Client: The target is a bacterial SnoaL-like domain-containing protein: MTPPVIQRWIDMIENSRTDELDTLLADNAVFFSPAVFTPQEGRDKTANYLKAAAKLFGGSDFHYVEQWYNEQSAILDFEATIDGIYVNGIDMIHWNDEQQIVSFKVMLRPLKALQTVIPAMAELLQQS

The starting minibinder is: SQADRNLWTRNRSLMRLDLAYWQAVHKEQEETGLATQSEVEAAKFMIQLGKDIIAEYEALLRQ

Consultant: Every structure and binding outcome here is a computational prediction, and none comes from an assay.

Client: Would D18E in the binder be a gain or a loss for binding?

Consultant: A large predicted loss. D18, on the binder's first helix, rests against target V36 and F37 and hydrogen-bonds to the backbone of F37 and T38, as well as the T38 side chain. Glutamate keeps the charge, yet no reliable complex emerges. Its extra methylene probably pushes the carboxylate out of register with that loop. The start remains the working design.

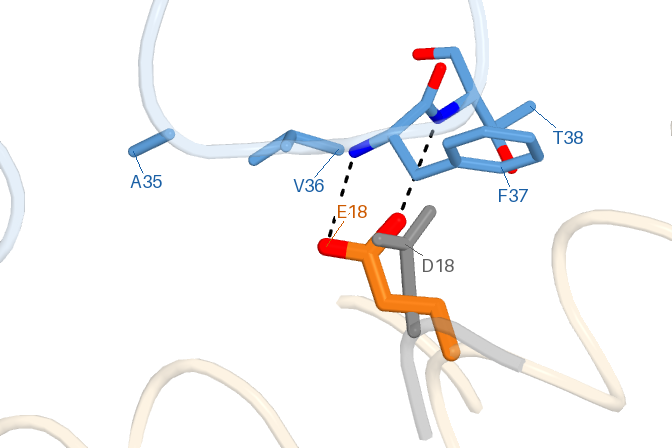
D18E beside target V36, F37 and T38, with the old side chain gray, the new one orange and target residues blue. These views use one predicted model apiece and draw its polar contacts as dashes; only those that persist from model to model count as bonds in the text.

Client: What is the expected binding outcome of M15F/I53T?

Consultant: Probably much diminished binding. Binder M15 lies against target T38 and hydrogen-bonds to it through the backbone, while I53, on the second helix, only grazes target Q40. The variant has no convincing placement. A rigid ring may crowd T38, but this step cannot separate the changes, and both are dropped.

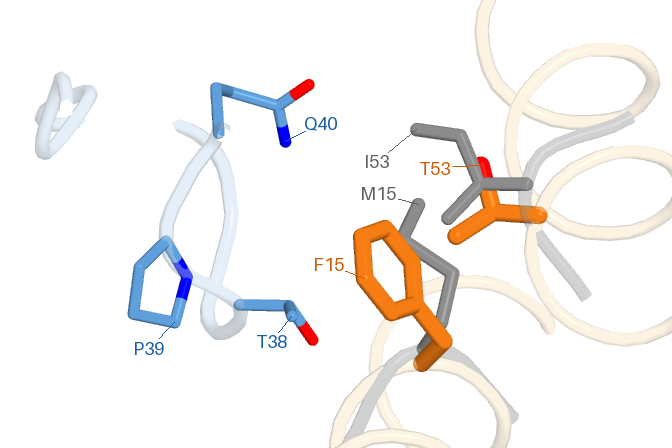
M15F/I53T with target T38, P39 and Q40.

Client: How would you characterise the impact of F45Q on the bound state?

Consultant: The modelled bound state is strongly destabilised. Binder F45 covers A122, L125 and Q126 on a target helix, and with glutamine the binding mode becomes uncertain. A flexible, polar amide is presumably a poor substitute for a broad ring on this largely nonpolar patch. F45 stays.

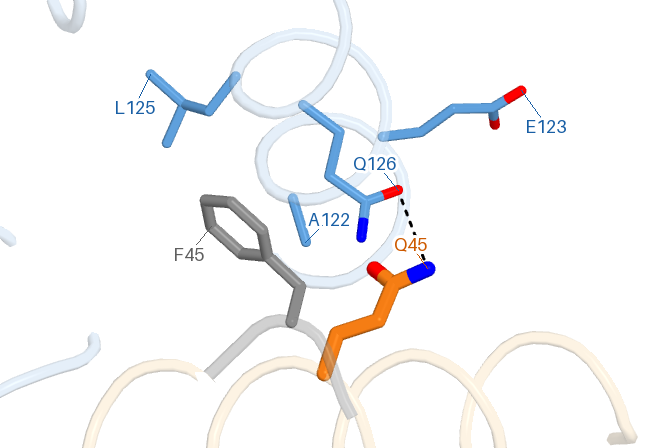
F45Q with target A122, L125 and Q126.

Client: Any binding benefit from D18M/E41N?

Consultant: None. It's a serious predicted liability, with no dependable docking, so neither change is kept. Methionine cannot reproduce the hydrogen bonds from binder D18 to target F37 and T38. The binder's E41 merely brushes target Q126, which makes D18M the likelier cause, though it isn't isolated here.

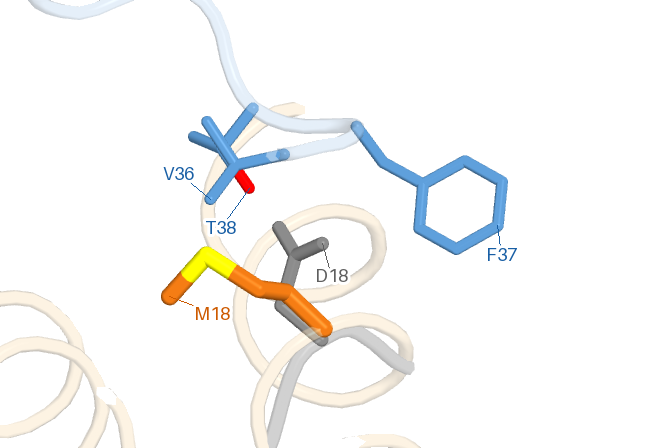
D18M laid onto the earlier design's pose, beside target V36, F37 and T38.

Client: Would L7H/N11Q be a gain or a loss?

Consultant: A heavy loss is predicted, and the pair is set aside. Binder N11 sits against target T38 and hydrogen-bonds to target E41, which binder L7 scarcely reaches. Afterwards the binder cannot be placed with confidence. The longer glutamine may overshoot its partner, although the histidine could contribute too.

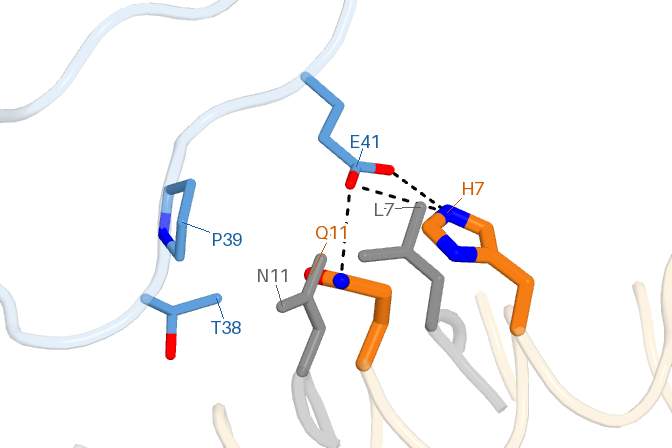
L7H/N11Q with target T38, P39 and E41.

Client: What should I expect from L14F/L17I?

Consultant: Probably far weaker binding. Both binder leucines press on target F37, and L14 also meets T38. The replacements are still hydrophobic, but give no trustworthy complex. That suggests shape matters around F37: phenylalanine is bulkier, and isoleucine branches closer to the backbone. Either could be responsible, and both leucines stay.

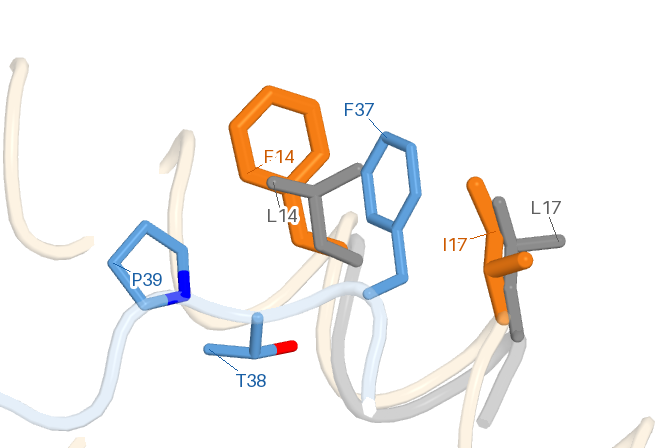
L14F/L17I with target F37, T38 and P39.

Client: How does N11Y affect the bound state?

Consultant: It is severely destabilised in the prediction, with no clear binding arrangement. This change stands alone, so position 11 itself matters. Tyrosine can form hydrogen bonds, but its hydroxyl sits at the far end of a large ring. It probably cannot nestle against target T38 and meet target E41 as asparagine does. N11 is retained.

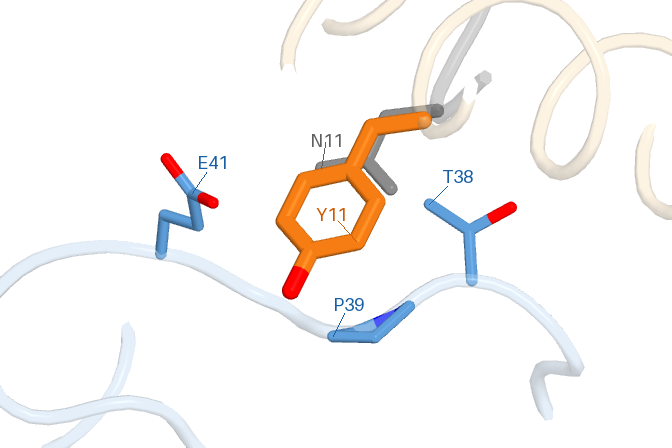
N11Y with target T38, P39 and E41.

Client: Any benefit from E41I/E56N in the binder?

Consultant: None. The pair is a major computed liability and is discarded. Binder E56 forms a salt bridge with target K45, which neutral asparagine cannot keep, whereas binder E41 only skims target Q126. Losing that charge pair is a plausible cause, but there is no reliable structure of the variant to settle it.

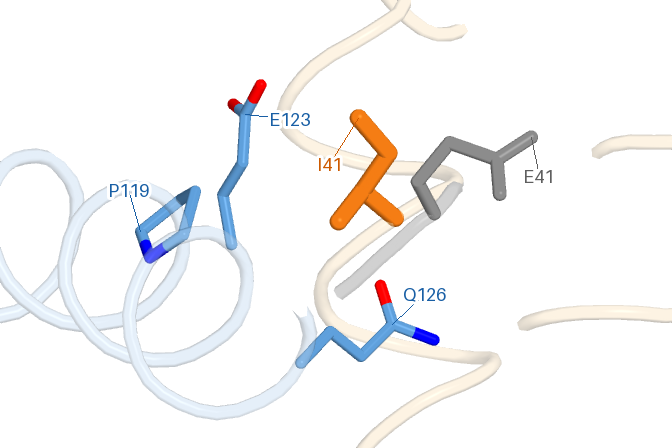
Binder E41I with target P119, E123 and Q126.

Client: Is S38D/A42M a gain or a loss for binding?

Consultant: A large predicted loss, leaving the binder's position unresolved. Binder A42 fits against target P119, which binder S38 touches lightly. Methionine may be too big for that spot, and aspartate may be repelled by nearby target E123. Neither is carried forward.

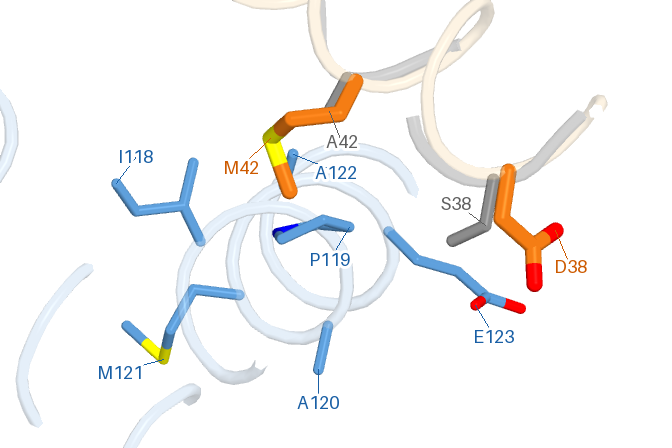
S38D/A42M laid onto the earlier design's pose, beside target I118 through E123.

Client: What is the expected outcome of F45L/E56D?

Consultant: Probably greatly diminished binding, with no credible bound arrangement. Both changes look conservative. However, leucine offers less surface to target A122, L125 and Q126, and aspartate has less reach toward target K45. Either shortfall could explain the result. The working design is still the start.

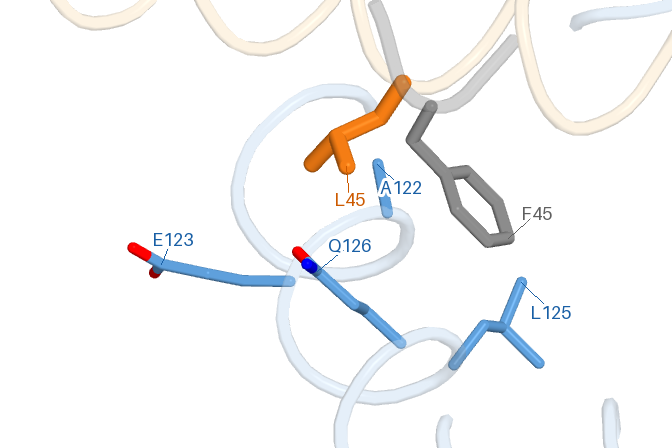
F45L with target A122, L125 and Q126.

Client: How would you characterise the impact of M15S?

Consultant: The modelled bound state is greatly stabilised. Serine gives up methionine's packing against target T38, keeps the backbone hydrogen bond, and adds a side-chain hydrogen bond to the same threonine. The new bond may help, or a small residue may simply leave the target loop room to settle against the helix. M15S enters the working design.

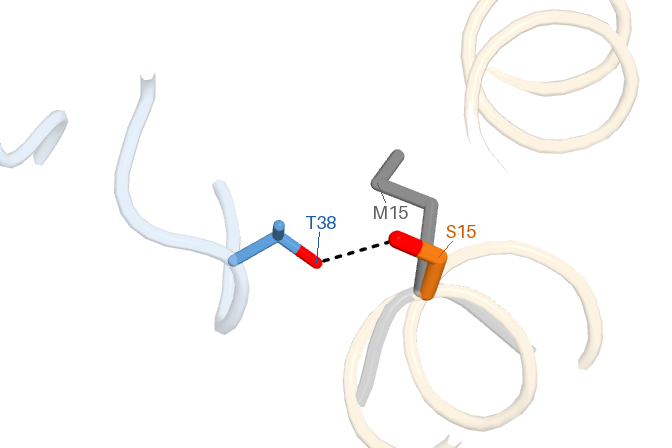
M15S with target T38.

Client: On that background, any binding benefit from L7F/L17E?

Consultant: None. It's a severe predicted liability, and no well-defined complex remains. In the working design, binder L7 leans on target E41 and binder L17 on target F37. Glutamate would put a charge against that aromatic ring, where shedding water is likely to be costly. L7F may share the blame, and both are rejected.

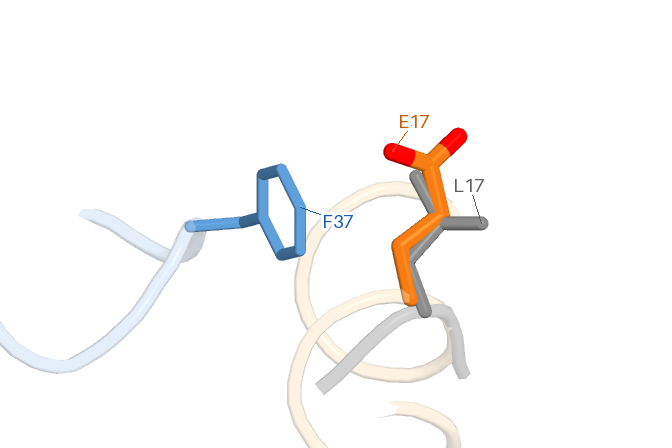
L17E laid onto the earlier design's pose, beside target F37.

Client: Would N11G be a gain or a loss?

Consultant: A large computed loss. Glycine gives up N11's contacts with target T38 and E41 and only grazes F37. The binder shifts: L14 and S15 lose their respective packing and backbone bond to target T38, and L17 leaves F37. On the second helix, binder S38 gains a hydrogen bond to target E123, while M46 and I53 settle against target A122 and T38, apparently without compensating. Asparagine seems to hold the first helix in register, and glycine may also loosen that helix. N11 stays.

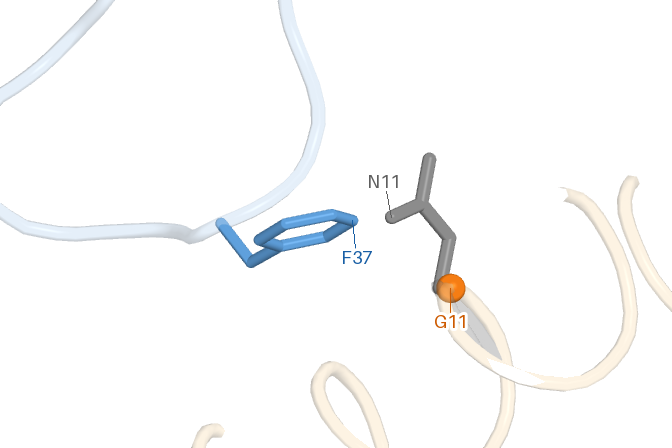
N11G beside target F37, with the old binder laid onto the new pose.

Client: What binding outcome is expected from L7R/S38R?

Consultant: Probably improved binding. Binder R7 keeps the packing against target E41 and adds a salt bridge to it. Where serine hardly reaches target P119, binder R38 lies along P119 and A120 and forms salt bridges with target D83 and E123. Binder Y57 also gains a hydrogen bond to target E41. Long, positive side chains appear to suit these acidic sites, though their separate contributions are unknown. Both join the working design.

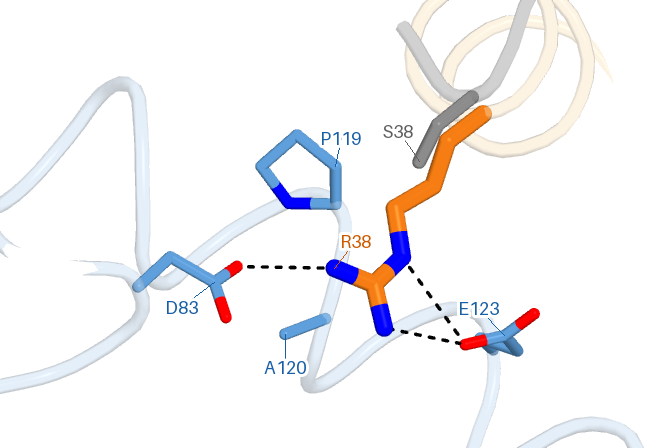
S38R with target D83, P119, A120 and E123.

Client: What does S15A/I53L do to the bound state?

Consultant: It is stabilised, according to the prediction. Alanine loses serine's side-chain hydrogen bond to target T38 but keeps the backbone one. Binder L53 packs against T38, where isoleucine makes only glancing contact with target T38, Q40 and K45. Binder M46 and L49 also come to rest on target A35 and V36, respectively. The serine hydroxyl is therefore dispensable in this pairing, suggesting that small size is what counts at position 15. Neither change can take sole credit, and both are kept.

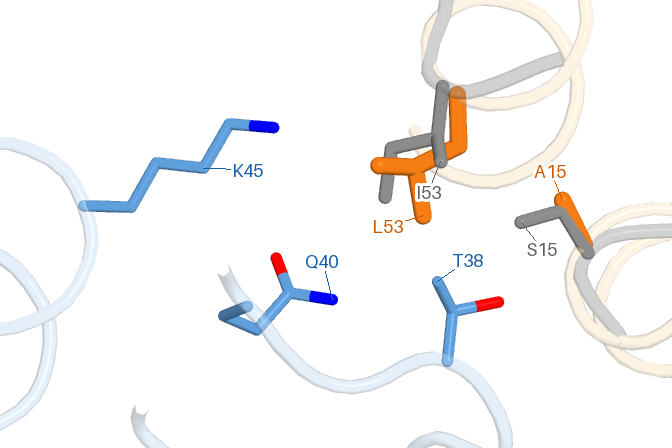
S15A/I53L with target T38, Q40 and K45.

Client: Any binding benefit from D18R/R38M?

Consultant: None. It's a large predicted liability, with no convincing way to seat the binder. Arginine at 18 puts a long, positive group where aspartate accepts hydrogen bonds from the backbone of target F37 and T38. Methionine at 38 cannot form the salt bridges to target D83 and E123. Both plausibly hurt, and the working design is unchanged.

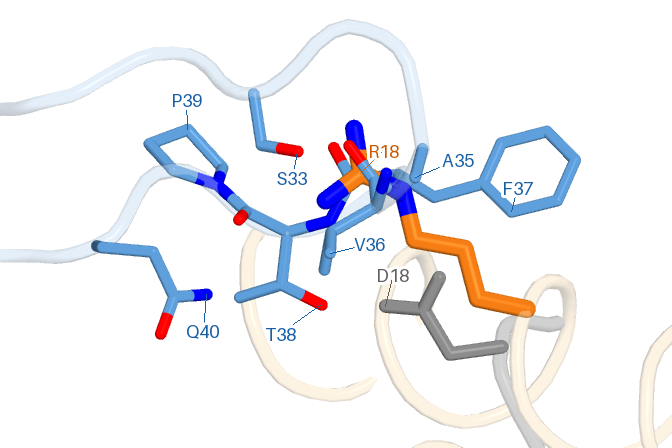
D18R laid onto the earlier design's pose, beside target S33 and A35 through Q40.

Client: Which design comes out best overall?

Consultant: The one carrying L7R/M15A/S38R/I53L. It is predicted to bind far better than the start, with a confidently modelled interface. Its sequence is: SQADRNRWTRNRSLARLDLAYWQAVHKEQEETGLATQREVEAAKFMIQLGKDLIAEYEALLRQ

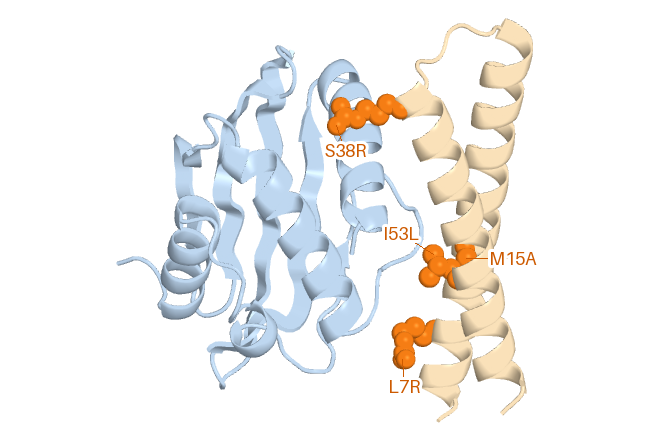
The whole final complex, with the target pale blue, the binder pale orange and side chains that differ from the start as orange spheres.

Client: So what does this target want from a binder?

Consultant: The predictions favor a close fit around the target loop from A35 to E41. On the binder's first helix, that means aspartate at 18 to meet the loop's backbone, asparagine at 11 to reach target E41, and a small residue, alanine or serine, at 15 beside target T38. Leucines at 14 and 17 cover target F37. From the second helix, M46, L49 and L53 add nonpolar packing along the same loop.

Against the target helix spanning I118 to Q126, they favor the binder's aromatic F45, with small A42 on target P119. Binder W22 contacts target I118, but is never varied. Around these contacts, they favor complementary charges: binder R7 for target E41, R38 for target D83 and E123, and E56 for target K45.

They argue against lengthening D18, replacing N11 with tyrosine or glycine, and swapping F45 for a polar amide. With less certainty, because the evidence comes from paired changes, they also discourage added bulk at 14 or 42, a ring at 15, acids at 17 or 38, and shortening or neutralising E56.